Student: How does a binder grip a surface where small residues and greasy patches lie among charged side chains that prefer water? That is the problem on this helical face and its adjoining loop. The target is a putative enzyme of extracellular polysaccharide biosynthesis from Spirochaetaceae, possibly just one domain of it.

The target sequence is: MIVHIVMWRLKPDLDDKQDALKHIIGALESLPGTVPQIRSFEVGAPNLSTSPAGFDVALYSRFDSLEDLDAYRVHPAHQKVAELIQSLVSERAVVDYQA

The starting binder, a nanobody, is: QVQLVESGGGLVQAGGSLRLSCAVSGRISDLNPMGWFRQAPGKEREFVATIQAFLGITLYADSVKGRFTISRDTAKNMVFLQMNSLKIEDTALYYCAVSNSYSLRGAGLTERYNYWGQGTQVTVSS

Backbone model:
Amino acid sequence: MIVHIVMWRLKPDLDDKQDALKHIIGALESLPGTVPQIRSFEVGAPNLSTSPAGFDVALYSRFDSLEDLDAYRVHPAHQKVAELIQSLVSERAVVDYQA
Amino acid sequence: QVQLVESGGGLVQAGGSLRLSCAVSGRISDLNPMGWFRQAPGKEREFVATIQAFLGITLYADSVKGRFTISRDTAKNMVFLQMNSLKIEDTALYYCAVSNSYSLRGAGLTERYNYWGQGTQVTVSS
């Protein structure tokens, strides 16, 4: 089982950060059911007062194998979502591990 | 608040065509699945077609594949159903619907749709 965790920080100069967040979260949430290799997929944004600063969006995802993770990465739907996200974010952090 | 208004229904002979329109007021995005459902007298509401414009994905019920085409004009906030080769069995009240769930899993289920129009009647005569 492969765990793929990604965090993003929005660009500081966006006109409407809440609209950008909704668009990113919605685009990510459209991938389950479209990309068959996704085993589990959870998207979140900060909604607690536990940390004053951090990233704006987090993805927790699971795949059966590295082959499935690679199939996800190259899937046309994922590439379209990644393109949208790249246009709206200034920072991306990734952790991949075997569980 | 999202409101949906269907139009374009009417009486048509079998083999004919109709184009249904659904105007959406309120804020929705190209990520929201939008669909058409229909309900014939004495039957449950059934799935016809859905579209998710962001990914460009369309889904159709088997009974309408090849005859009906769903499309969306995101600039005008409208969704359409082009209905060709109409059959008597297509007679129903046609509903437009919008889902807040961006996943296409289960997009044919009425429970996945949060906003519904009042419906427009399509009657196909022999």

Tutor: Every structure and binding effect here comes from computational prediction, with nothing measured. Numbering runs sequentially along each chain, without an antibody scheme. We compare each design with the parent sequence, meaning the best so far.

Student: Does Y102→Q, in the binder's CDR3, reduce binding?

Tutor: The starting binder has no reliable placement, so Y102 has no known partners. Yes, predicted binding falls. The variant cannot be placed reliably either, so contacts offer no explanation.

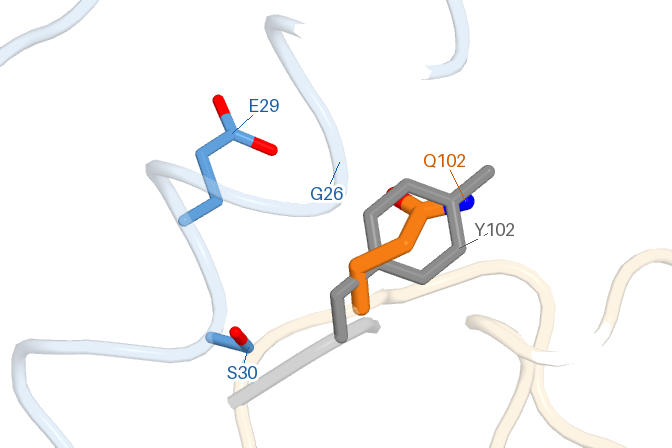
Y102→Q near target G26, E29 and S30, with the old side chain gray, the new one orange and target residues blue. Throughout, dashed lines are the polar contacts of just the one model drawn; only those that persist from model to model count as bonds in the text.

Student: Does L31→F, in CDR1, make the binder stick better?

Tutor: L31 likewise has no contacts we can trust. Yes, predicted binding improves, and F31 enters the parent sequence. The binder now has a defined position, with the ring against target H23, G26 and A27. Glycine and alanine leave a helix surface open, which probably suits a broad, flat side chain.

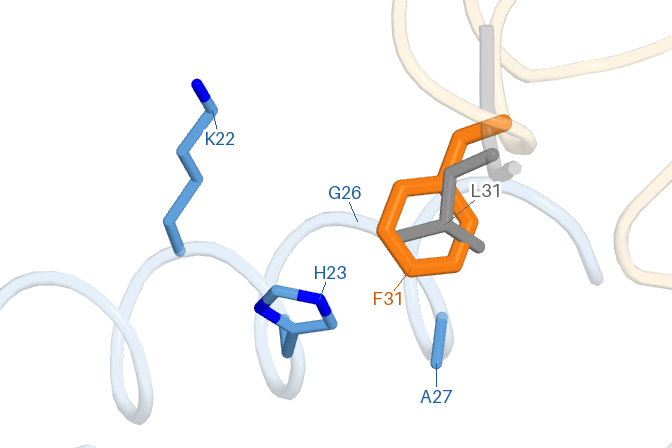
L31→F with target K22, H23, G26 and A27.

Student: Is S103→I, in CDR3, better or worse than that parent?

Tutor: S103 hydrogen-bonds to the backbone of target P32. The prediction is far worse, and the binder loses its settled position. Isoleucine cannot make that side-chain bond, and its branched bulk may fit poorly against the loop.

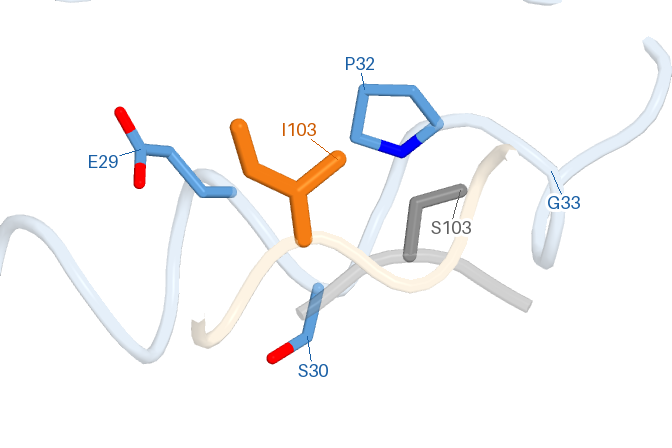
S103→I with target E29, S30, P32 and G33.

Student: Would you call Q52→T, in CDR2, affinity-enhancing, reducing or neutral?

Tutor: Q52 only grazes target S30. The edit is predicted to be strongly affinity-reducing, and no dependable placement remains. So light a contact does not explain that, though glutamine might support the binder's own loops.

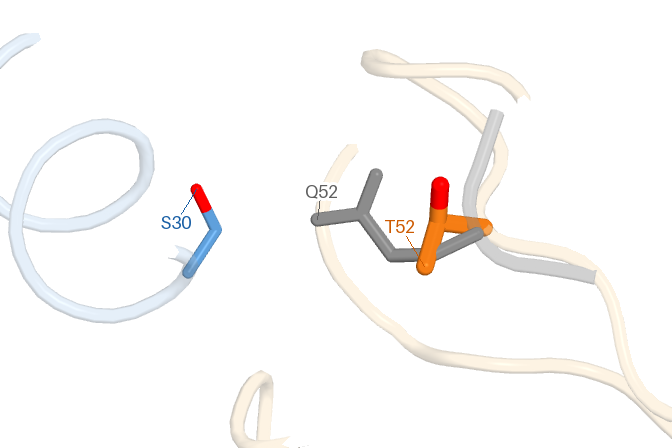
Q52→T, laid onto the earlier design's pose, with target S30.

Student: Does S103→D reduce binding?

Tutor: This again replaces the serine bonded to target P32's backbone. No, predicted binding increases, and D103 joins F31 in the parent. Aspartate rests against target S30 and P32. A short polar side chain may fit this junction of helix and loop, although charge offers no obvious explanation, since nearby target E29 is also negative.

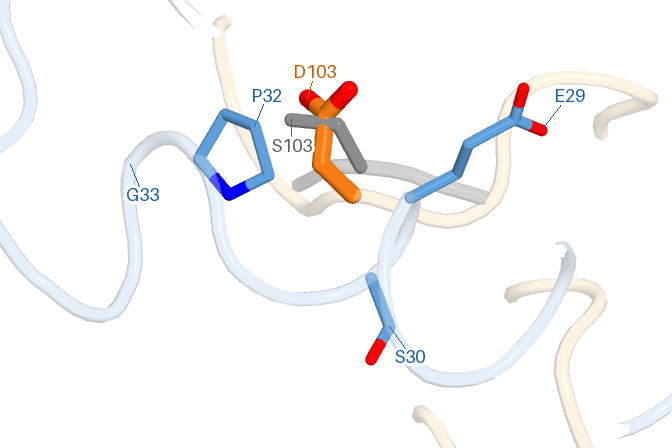
S103→D with target E29, S30, P32 and G33.

Student: Does Y102→N help the binder hold on?

Tutor: In this parent, Y102 lies across target G26, E29 and S30. No, predicted binding is much worse. Asparagine touches and hydrogen-bonds to E29, and binder L104 reaches target G33, but D103 leaves S30 and P32. One exposed hydrogen bond seems a poor trade for the ring's coverage.

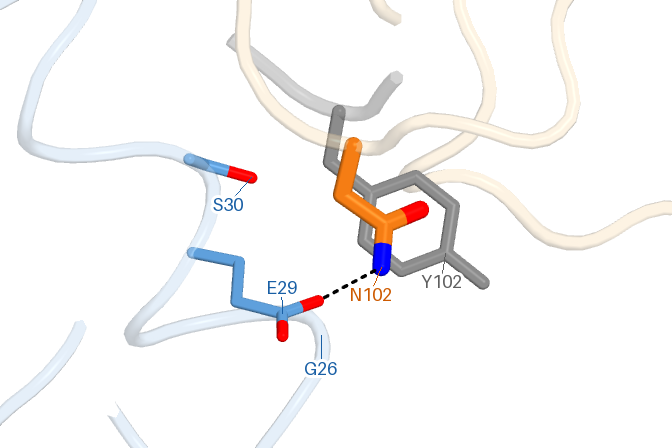
Y102→N with target G26, E29 and S30.

Student: Does F54→L, in CDR2, come out better or worse?

Tutor: F54 nestles among target A27, K80, V81 and L84, and its backbone hydrogen-bonds to K80. It is predicted to be far worse, with no trustworthy binding position. Leucine is still hydrophobic, so the ring's size and shape probably matter in this patch.

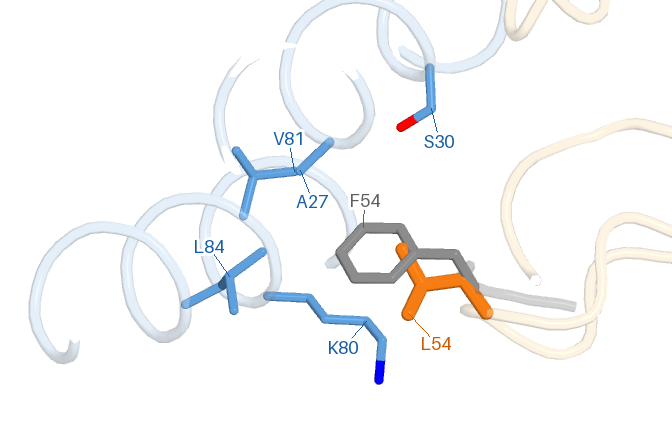
F54→L, laid onto the earlier design's pose, with target A27, S30, K80, V81 and L84.

Student: How would you categorise R27→K, in CDR1?

Tutor: Binder R27 sits close to target K22, positive beside positive. The edit is predicted to be about affinity-neutral, so the parent keeps arginine. Lysine makes no lasting target contact, suggesting that this position contributes little with either residue.

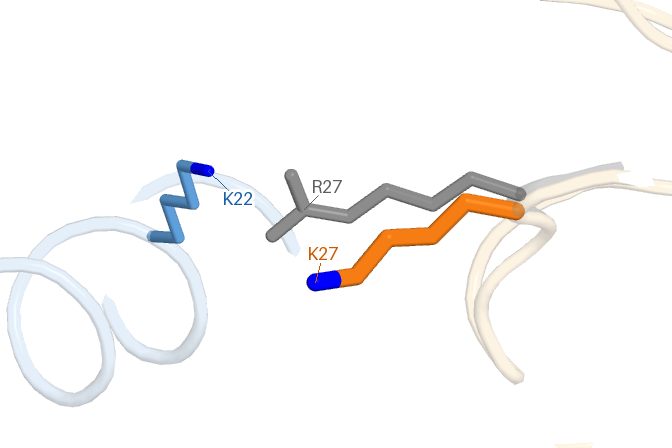
R27→K with target K22.

Student: Does Y102→G weaken binding?

Tutor: It removes the ring covering target G26, E29 and S30. Yes, predicted binding weakens, though less than with asparagine. Glycine only brushes those residues. Binder D30 gains a hydrogen bond to target H23, but F31 loses A27, and D103 loses S30 and P32. The tyrosine may help seat its neighbours as well as itself.

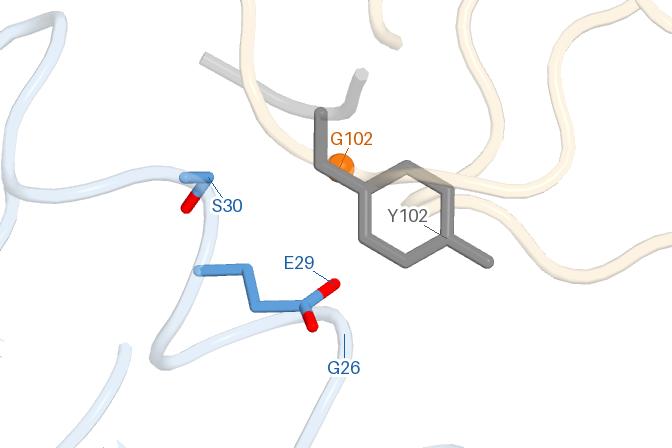
Y102→G with target G26, E29 and S30.

Student: Does Y102→T improve the grip?

Tutor: The same tyrosine contacts with G26, E29 and S30 are at stake. No, binding is predicted to be much worse. Threonine touches G26 and hydrogen-bonds to E29. Binder Q52 bonds to target S30 and binder L55 meets target K80, but D103 loses S30 and P32, and binder R105 loses target G33. As with asparagine, bonding to E29 may pull CDR3 into a poorer arrangement.

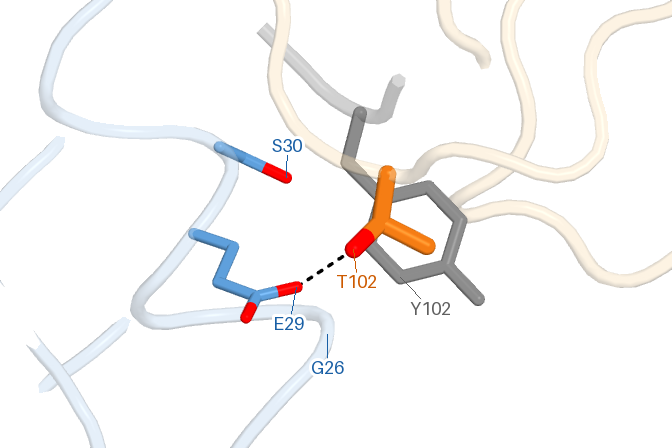
Y102→T with target G26, E29 and S30.

Student: Does R105→Y, in CDR3, leave binding better or worse?

Tutor: R105 lies against target P32 and G33. The prediction is worse. Tyrosine covers the same residues, while D103 loses S30. Perhaps the rigid ring shifts CDR3 where flexible arginine can adapt, but the contacts give only a weak clue.

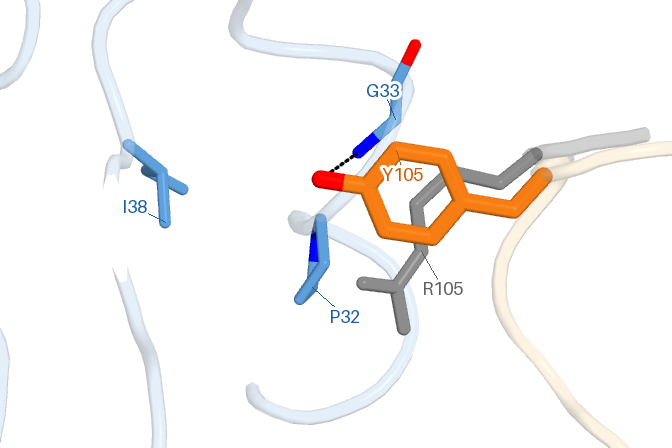
R105→Y with target P32, G33 and I38.

Student: Which category fits Q52→N?

Tutor: This shortens the glutamine that skims target S30 while keeping its amide. It is strongly affinity-reducing in the prediction. Asparagine still skims S30, but D103 loses its contact there. Since threonine also fares badly, glutamine's length may help organise the binding loops, something its own target contact does not reveal.

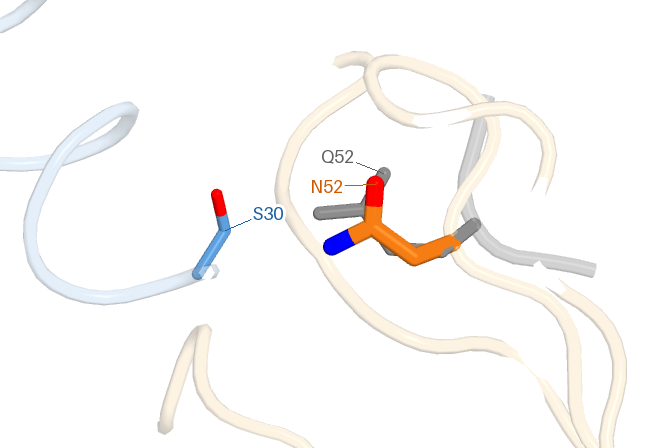
Q52→N with target S30.

Student: Does I57→V, in CDR2, reduce binding?

Tutor: I57 rests on target T34. No, predicted binding increases, and the parent now carries V57 alongside F31 and D103. Valine makes only glancing contact with T34. Trimming the side chain may let the rest of the interface settle, though the contacts do not establish that.

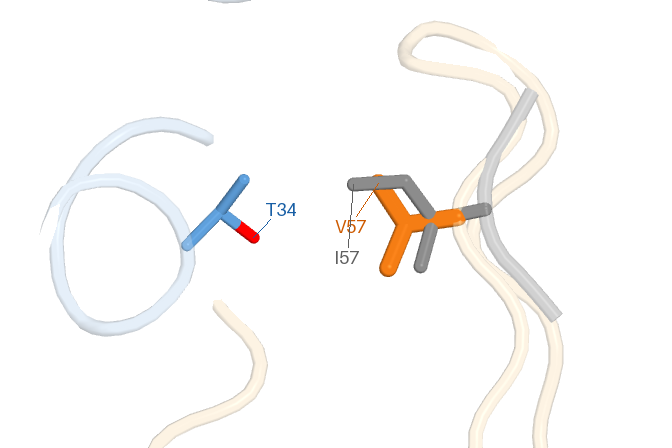
I57→V with target T34.

Student: Does F54→I make the binder stick better?

Tutor: F54 still sits among target A27, K80, V81 and L84, with its backbone bond to K80. No, predicted binding is much worse, and the placement becomes unreliable. Isoleucine and leucine both fall short, which suggests that a branched aliphatic group cannot fill this space as the ring does.

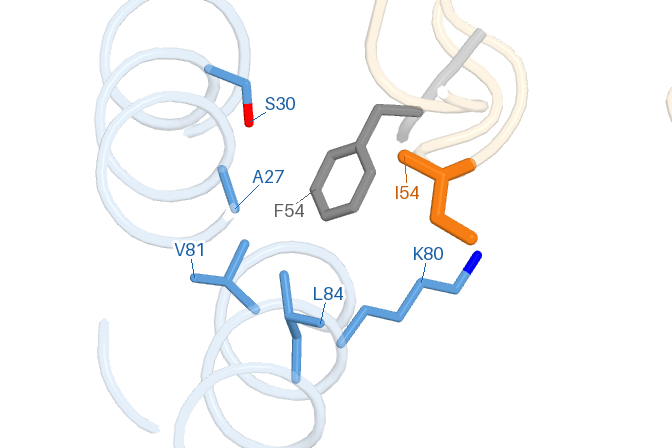
F54→I with target A27, S30, K80, V81 and L84.

Student: Is D103→Q better or worse than the parent?

Tutor: D103 touches target S30 and P32. The prediction is far worse. Glutamine touches E29 and P32 instead, and binder Y102 loses S30. With serine workable, aspartate better and isoleucine poor, the position seems to need a side chain that is both short and polar.

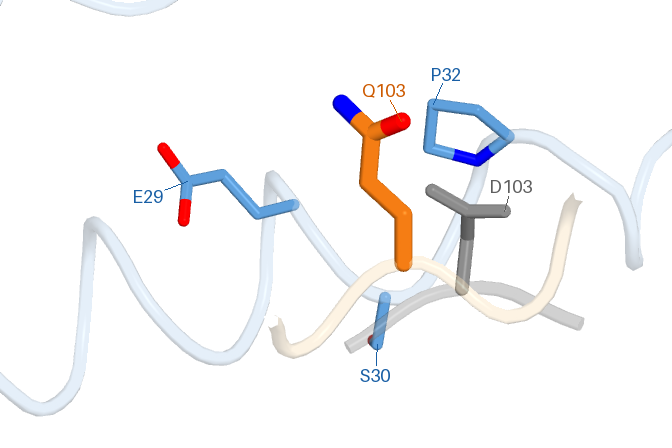
D103→Q with target E29, S30 and P32.

Student: With V57 in the parent, how would you categorise Y102→T?

Tutor: Y102 still spans target G26, E29 and S30. The edit is again predicted to be strongly affinity-reducing. Threonine touches G26 and bonds to E29, and L55 gains K80, but D103 comes away from S30 and P32. The apparent dependence of D103 on its aromatic neighbour persists in this background.

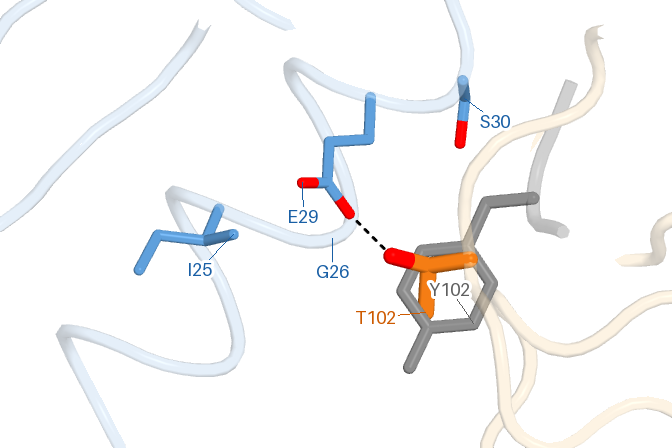
Y102→T with target I25, G26, E29 and S30.

Student: Does F31→I reduce binding?

Tutor: F31 covers target H23, G26 and A27. Yes, predicted binding drops sharply. Isoleucine keeps H23 and G26 but misses A27. Binder D30 bonds to H23, L55 gains K80 and L104 meets S30, while L55 loses T34 and both Y102 and D103 lose S30. Since the original leucine is also inferior, the ring probably helps set the whole binder's position.

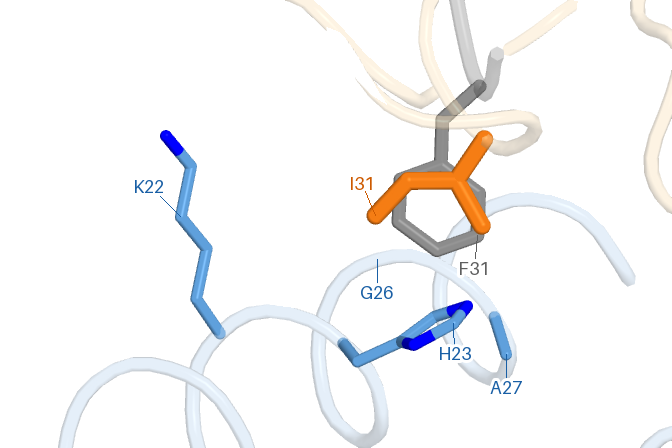
F31→I with target K22, H23, G26 and A27.

Student: Which design is best overall?

Tutor: The one carrying L31→F/I57→V/S103→D. It is predicted to bind far better than the start, with a confidently modelled interface.

Its sequence is: QVQLVESGGGLVQAGGSLRLSCAVSGRISDFNPMGWFRQAPGKEREFVATIQAFLGVTLYADSVKGRFTISRDTAKNMVFLQMNSLKIEDTALYYCAVSNSYDLRGAGLTERYNYWGQGTQVTVSS

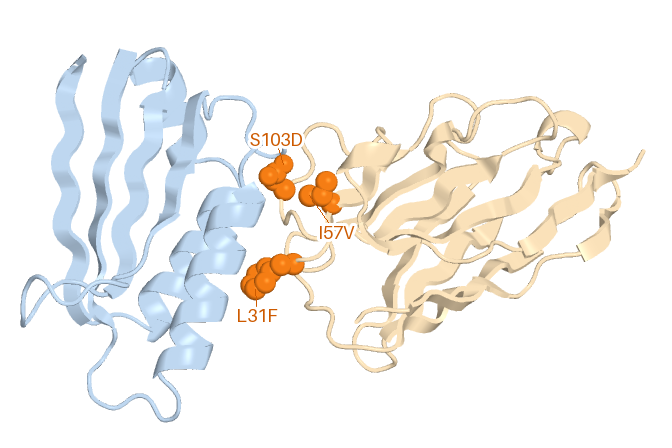
The final complex, with the target pale blue, the binder pale orange and the side chains that differ from the start as orange spheres.

Student: So what does this target want from a binder?

Tutor: The predictions favor aromatic rings against its helices: binder F31 over target H23, G26 and A27, F54 among A27, K80, V81 and L84, and Y102 across G26, E29 and S30. Toward the target's loop, they favor a short, polar D103 against S30 and P32, and R105 over tyrosine against P32 and G33. Binder L55 touches target S30, T34 and A77, though no edit tests it. Glutamine is preferred at binder position 52 despite its faint contact, and valine over isoleucine at 57, while 27 accepts arginine or lysine.

They argue against replacing the rings at 31 and 54 with aliphatic groups, trading Y102 for something smaller even when that gains a hydrogen bond, shortening Q52, or adding bulk at 103.